The target was the lipase helper protein from Pseudopedobacter.

Target sequence: MKRFFVTASLAMGLLMSAYAQDQKPAVKIPYYSQEFLDELKATPEQKAAINKLMDDFKAESKKVKANTALSEDEKKAEIAKLTKDRTAAYYKVLNEEQNQYIKTKRKQLATEATQTN

Starting nanobody, numbered sequentially along the chain: EVQLLESGGGLVQPGGSLRLSCAASGRPISELIMAWFRQAPGKERELVSEIDLGGNTYYADSVKGRFTISRDNSKNTLYLQMNSLKPEDTAVYYCNALYFGPTYLSFYWGQGTLVTVSS

A model of the two together, with the target as the first chain:
């Protein structure tokens, strides 16, 4: 009599624990870093082009932030456009195998149990 | 800062249909490369479908012709229409977003929604 009730309660508790499990992996990768560019096997010419893209983005963003003729919403819109344009240019510097590596990286990092807030 | 919330999973018979939604917040989805992944019990998480910044789509061979990825920028929501469902489609489906920020590429995951295809 008493053993039957204890067993049922334990099984139910384990099921509830499993259902409550949370999974929110997210990763930030400094994609202009020497370490990431080495993972991509980027050539010296590709590294130089990517460094220039980052330098140009920083300079243009600084100009937008300093422009007193723009509202805060207009500044945000300009920065978003600069970011999108730089992202497209970054992919164009890389070859197809390197672009495929970035796409495959999403799957690999998802299985390594990395978390962000 | 991006948060993703999936919905629309459930139990469905073989041959049936479901539509998954992923509500995004924190950034417009027009700035994100968005995807659906799935993970079946005992298997690795796999890419199911992706939509890039230009609206170009990718589908895994196992779902081509049956699944359709789409987005609605006005609702900031990604969708996956799943038709002709098979028991092999049983998995937890995850929404994923890839953001190329000023200094980092970042990716974000939702908590997942369970799809069970069984009679």
């Amino acid at each position: 009599m008493k053993r039957f009730f204890v067993t049922a309660s334990l099984a139910m508790g384990l099921l509830m624990s499993a259902y409550a499990q949370d999974q929110k992996p997210a990763v930030k990768i400094p994609y202009y870093s020497q370490e990431f560019l080495d993972e991509l096997k980027a050539t010296p010419e590709q590294k130089a082009a990517i460094n220039k893209l980052m330098d140009d983005f920083k300079a243009e963003s600084k100009k937008v932030k300093a422009n007193t003729a723009l509202s805060e919403d207009e500044k945000k819109a300009e920065i978003a456009k600069l970011t999108k344009d730089r992202t497209a240019a970054y992919y164009k510097v890389l070859n197809e195998e390197q672009n495929q590596y970035i796409k495959t990286k999403r799957k690999q990092l998802a299985t390594e149990a990395t978390q962000t807030n | 800062e991006v948060q993703l919330l999936e919905s629309g999973g459930g139990l469905v018979q073989p041959g049936g249909s479901l539509r998954l939604s992923c509500a995004a917040s924190g950034r417009p989805i027009s700035e994100l490369i968005m995807a659906w992944f799935r993970q079946a019990p005992g298997k690795e998480r796999e890419l199911v479908s992706e939509i890039d910044l230009g609206g170009n789509t990718y589908y895994a061979d196992s779902v081509k012709g049956r699944f359709t990825i789409s987005r609605d920028n006005s609702k900031n929501t990604l969708y996956l229409q799943m038709n002709s469902l098979k028991p092999e489609d049983t998995a937890v489906y995850y929404c994923n977003a890839l953001y190329f920020g000023p200094t980092y590429l970042s990716f974000y995951w939702g908590q997942g929604t369970l799809v069970t295809v069984s009679s």

Every structure and outcome here reflects a computer prediction of the interface, not a laboratory measurement.

Trial 1 introduced Ile33Leu in the binder's CDR1 and Ala97Lys, Tyr104Leu and Leu105Gln in CDR3. The starting design, serving as the reference, had no reliable placement on the target, so its contacts were unknown. The variant was predicted to bind less tightly. It had no reliable placement either, leaving the cause unclear.

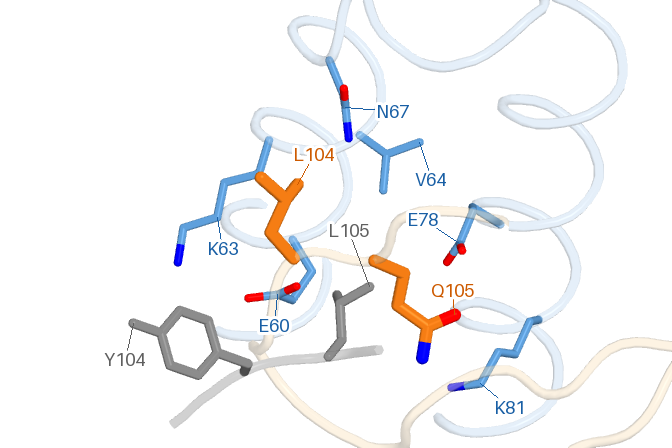
Leu105Gln and Tyr104Leu near target Lys63, Val64 and Glu78, with the old binder overlaid on the new pose (old side chains gray, new orange, target blue). Dashes in these pictures mark polar contacts in a single prediction; a bond that most other predictions lack is treated as absent in the text.

Trial 2 made Phe100Met, Thr103Phe, Leu105Tyr and Phe107Val, at CDR3 positions with no established partners. The computed binding verdict was unfavorable. Rearranging the loop's hydrophobic bulk yielded no dependable interface to interpret.

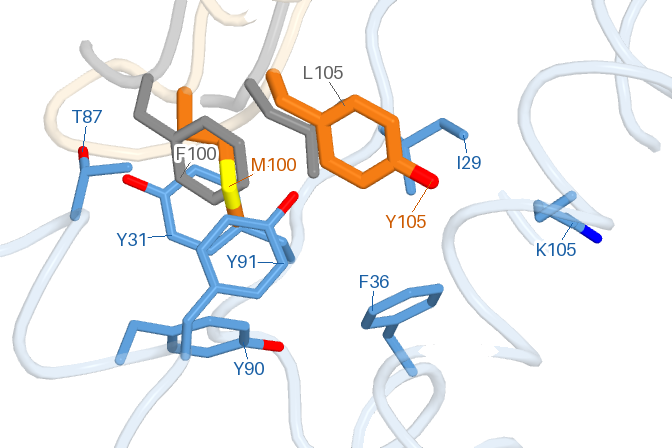
Phe100Met and Leu105Tyr with target Ile29, Tyr31 and Tyr90.

Trial 3 put two charges into the same unplaced loop, through Gly101Asp and Thr103Lys. The modelled complex appeared less stable than the reference. Its arrangement remained uncertain, so neither charge could be blamed.

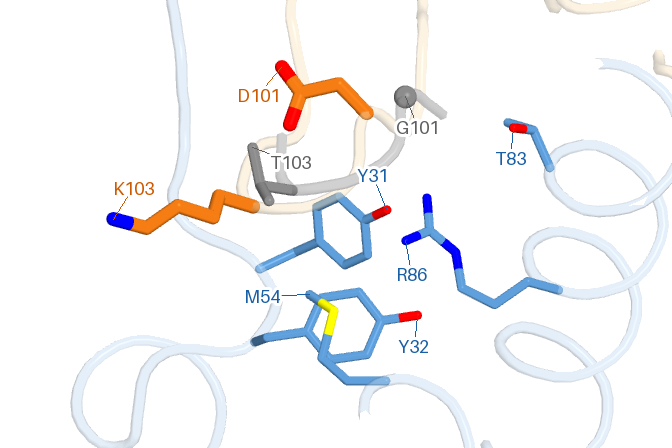
Thr103Lys and Gly101Asp with target Tyr31, Tyr32 and Arg86.

Trial 4 combined Glu31Arg in CDR1 with Thr103Ser, Tyr104Asn and Ser106Thr in CDR3, again at positions without known contacts. The complex was predicted to form less readily. No trustworthy contacts emerged to explain why.

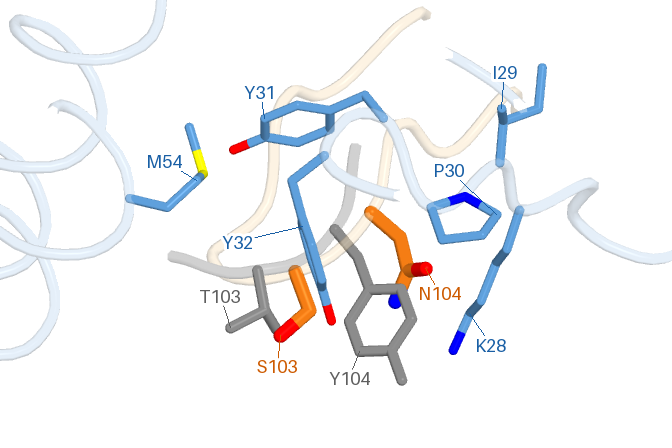
Tyr104Asn and Thr103Ser with target Lys28, Pro30 and Tyr32.

Trial 5 joined Glu50His in CDR2 to Gly101Ile, Pro102Ala and Tyr104Gly in CDR3, all with unknown partners. By prediction, this variant might well bind less tightly. Moving glycine and removing proline could alter the loop's shape, but no settled pose supported an explanation.

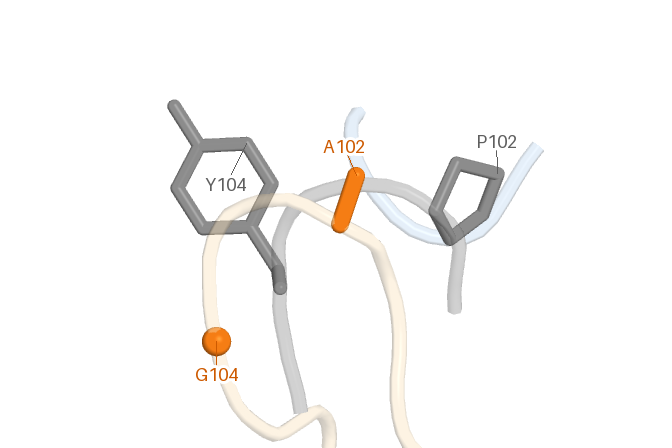
Tyr104Gly and Pro102Ala, with the old binder overlaid on the new pose and no target residue close enough to draw.

Trial 6 made Thr57Ile in CDR2 and Pro102Asp, Thr103Lys and Leu105Met in CDR3, where contacts were still undefined. The predicted verdict was favorable, and this variant became the reference. A clear interface appeared. Binder Asp102 formed a salt bridge with target Arg86 and a backbone hydrogen bond to Tyr32. Binder Met105 paired its backbone with target Ile29 and nestled against Ile29, Tyr31, Phe36 and Ile102. The binder's Lys103 only grazed the target, and its Ile57 made no lasting contact. A charge pair and a hydrophobic anchor plausibly held the loop in place, though no mutation was isolated.

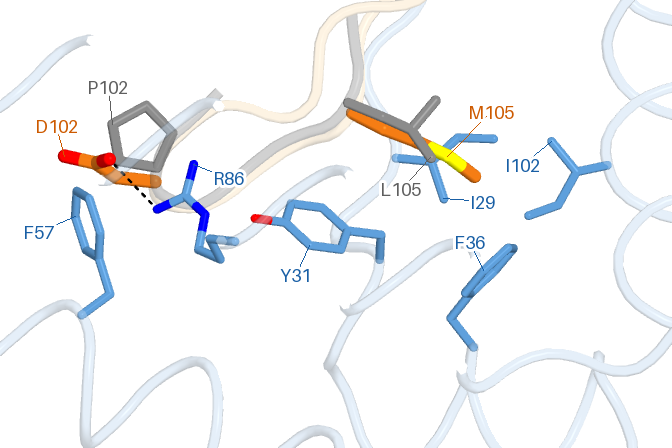
Leu105Met and Pro102Asp with target Ile29, Tyr31, Phe36 and Arg86.

Trial 7 tested Ser30Thr in CDR1, Leu53Tyr in CDR2, and Asp102Asn and Lys103His in CDR3. Ser30 had brushed target Lys84, Leu53 had rested on Lys84 and Thr87, Asp102 had held Arg86 and Tyr32, and binder Lys103 had skimmed target residues 29 to 32. The modelled complex appeared less stable. Tyr53 kept the packing and His103 hydrogen-bonded to Tyr32, but neutral Asn102 reduced the Arg86 salt bridge to a hydrogen bond, one likely cost. Binder Ile33 and Tyr99 also lost contacts with target Arg106 and Thr83, respectively.

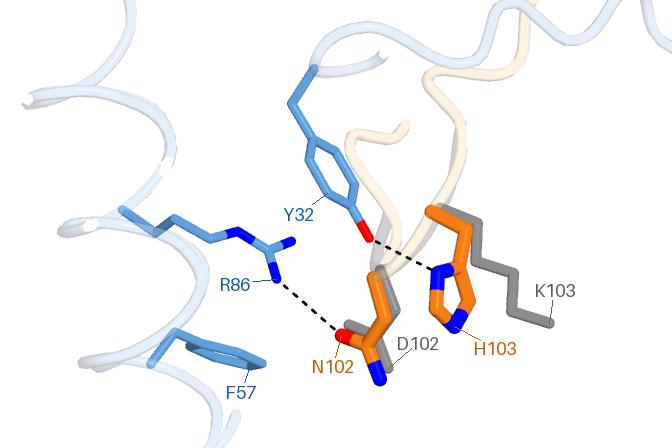
Asp102Asn and Lys103His with target Tyr32, Phe57 and Arg86.

Trial 8 combined Glu31Ile, Leu53Phe, Leu98Arg and Phe100Val. Binder Glu31 had grazed target Ala80, and Leu53 had lain on Lys84 and Thr87. In CDR3, Leu98 had leaned on target Arg106, while Phe100 had contacted Tyr31, Thr87 and Tyr90 and made a backbone hydrogen bond to Arg86. The complex was predicted to form far less readily, and its pose became unreliable. Arg98 may have repelled Arg106, and valine may have been too small to replace the phenyl ring.

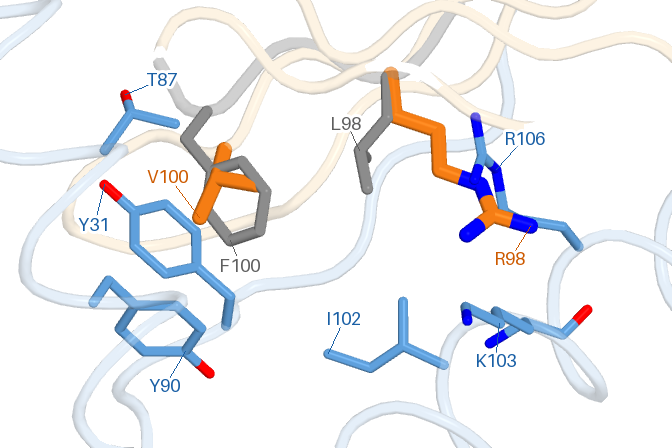
Phe100Val and Leu98Arg, overlaid on the earlier pose, with target Tyr31, Tyr90 and Arg106.

Trial 9 made Ser30Leu, Glu50Leu, Asp102Trp and Phe107His. Ser30 had brushed target Lys84, while Glu50 and Asp102 had formed salt bridges with Arg106 and Arg86, respectively. Phe107 had paired its backbone with target Val27 and packed against Val27, Ile29, Arg106 and Leu109. Predicted binding was far weaker, with no dependable placement. Removing both acids probably left the arginines without partners, although the more polar His107 could also have contributed.

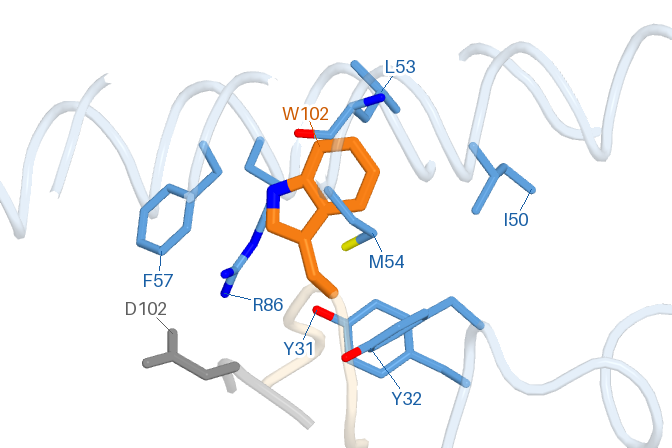
Asp102Trp, overlaid on the earlier pose, with target Tyr32, Phe57 and Arg86.

Trial 10 paired Asn96Lys with Asp102Ala in CDR3. Asn96 had hydrogen-bonded to target Arg106, and Asp102 had engaged Arg86 and Tyr32. The computed verdict was strongly unfavorable, and the interface lost definition. Either mutation could have been responsible: lysine brought positive charge toward one arginine, while alanine removed the negative partner of another.

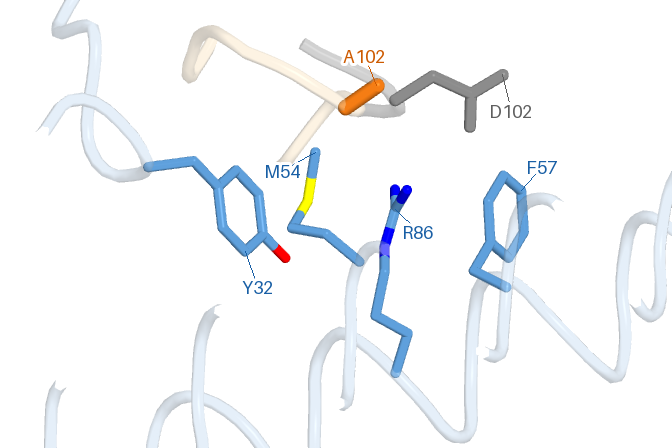
Asp102Ala with target Tyr32, Phe57 and Arg86.

Trial 11 made only Ser30Asn, at a CDR1 position just within reach of target Lys84. The modelled complex appeared about as stable as the reference, which was retained. Asparagine made the same glancing contact, suggesting that an exchange of small polar residues mattered little at this edge.

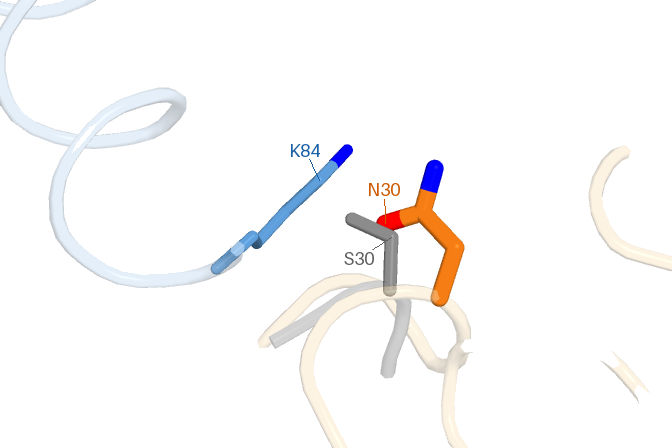
Ser30Asn with target Lys84.

Trial 12 tested Phe107Ile alone, replacing the CDR3 ring that lay against target Val27, Ile29, Arg106 and Leu109. The complex was predicted to form more readily, and the variant became the reference. Ile107 kept the backbone pairing with Val27 and the packing on Val27 and Arg106, but lost the other two contacts. Binder Met105 also left target Phe36, and binder Ile33 lost its backbone hydrogen bond to Arg106. The contacts therefore did not explain the gain. Isoleucine's β-branched shape favors extended backbones and may have suited pairing with the target's strand.

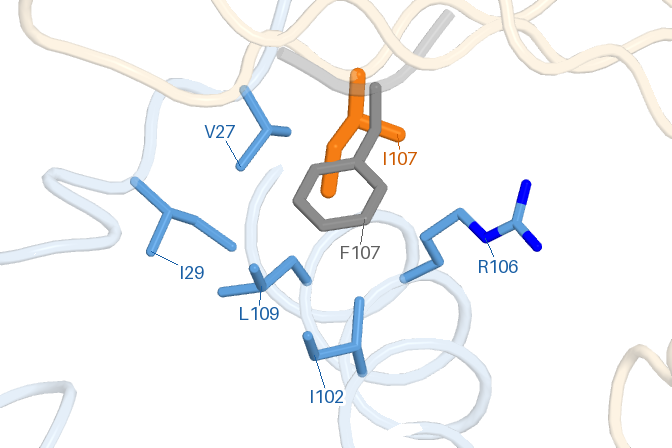
Phe107Ile with target Val27, Ile29, Arg106 and Leu109.

Trial 13 altered CDR3 through Leu98Phe, Tyr104Leu, Ser106Arg and Ile107Leu. Leu98 had touched target Arg106, Tyr104 had covered Lys28, Ile29 and Pro30, Ser106 had skimmed Val27 and Lys28, and Ile107 had held Val27 and Arg106. The variant was expected to bind far less tightly and could not be placed reliably. Possible causes included losing the tyrosine ring, losing β-branching, and putting arginine near target Lys28.

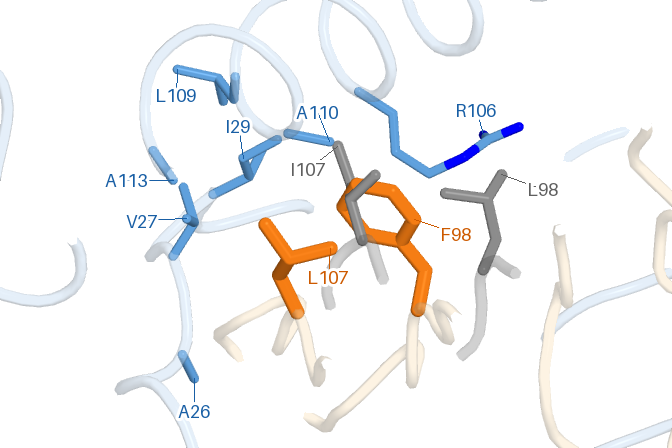
Ile107Leu and Leu98Phe with target Val27, Ile29 and Arg106.

Trial 14 made the single mutation Met105Gln. This CDR3 methionine had paired its backbone with target Ile29 and sat against Ile29, Tyr31 and Ile102. The predicted verdict was strongly unfavorable, with no stable pose remaining. Glutamine is similar in length and offers the same backbone, so its polar amide was probably a poor match for these hydrophobic neighbors.

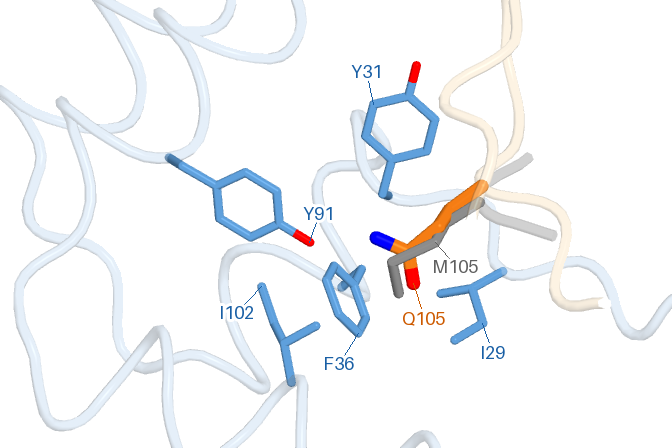
Met105Gln with target Ile29, Tyr31 and Ile102.

Trial 15 combined Glu50Ser in CDR2 with Tyr108Asn in CDR3. In the reference, Glu50 had formed salt bridges with target Lys103 and Arg106, and Tyr108 had rested on Ala26. The modelled complex appeared far less stable, and its geometry became uncertain. Losing the charge pairs was a plausible cause, but could not be separated from losing the aromatic contact.

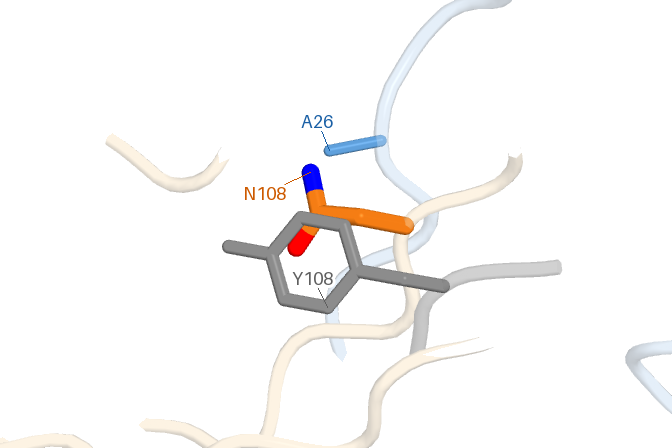
Tyr108Asn with target Ala26.

Trial 16 made Tyr58Glu in CDR2 and Ser106Asn in CDR3. Tyr58 had only grazed target Lys103, and Ser106 had brushed Val27 and Lys28. The complex was predicted to form more readily, and both mutations were kept. Glu58 formed a salt bridge with target Lys103, Asn106 lightly touched Ala26, Val27 and Lys28, and binder Ile107 regained contact with Ile29. The added charge pair was the most evident explanation, though neither mutation was tested alone.

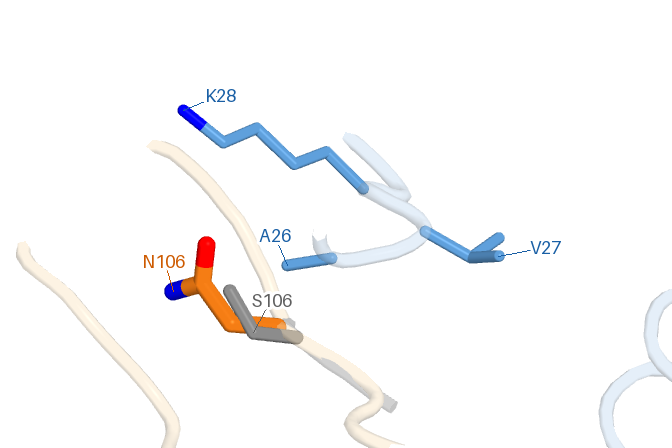
Ser106Asn with target Ala26, Val27 and Lys28.

This was the best design overall, with a well-defined interface and far better predicted binding than the start. It carried Thr57Ile, Tyr58Glu, Pro102Asp, Thr103Lys, Leu105Met, Ser106Asn and Phe107Ile.

Final sequence: EVQLLESGGGLVQPGGSLRLSCAASGRPISELIMAWFRQAPGKERELVSEIDLGGNIEYADSVKGRFTISRDNSKNTLYLQMNSLKPEDTAVYYCNALYFGDKYMNIYWGQGTLVTVSS

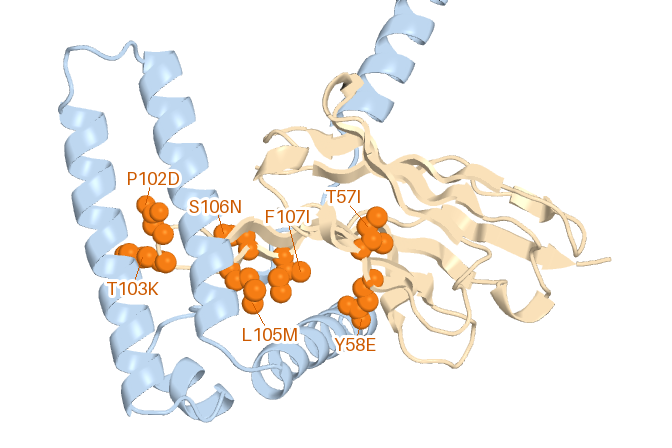
The whole final complex, with the target pale blue, the binder pale orange and the side chains that differ from the start as orange spheres.

Against this target, the predictions favored a CDR3 that ran alongside the short strand from Val27 to Ile29, pairing with it through the backbones of binder residues 105 and 107. Single mutations supported methionine over glutamine at 105 and isoleucine over phenylalanine at 107. They also favored acids facing the target's basic helical residues: binder Asp102 with Arg86, Glu50 with Arg106, and Glu58 with Lys103.

With less direct evidence, the predictions favored keeping the binder's aromatic Phe100 against target Tyr31, Thr87, Tyr90 and Tyr91, Tyr104 over Lys28 to Pro30, and Tyr108 on Ala26, along with neutral Asn96 and Leu98 beside target Arg106. The changes to avoid were a polar amide at binder position 105 and, judging from combined mutations, removing the salt-bridging acids, shrinking those aromatic residues, or adding positive charge near the target's Arg106.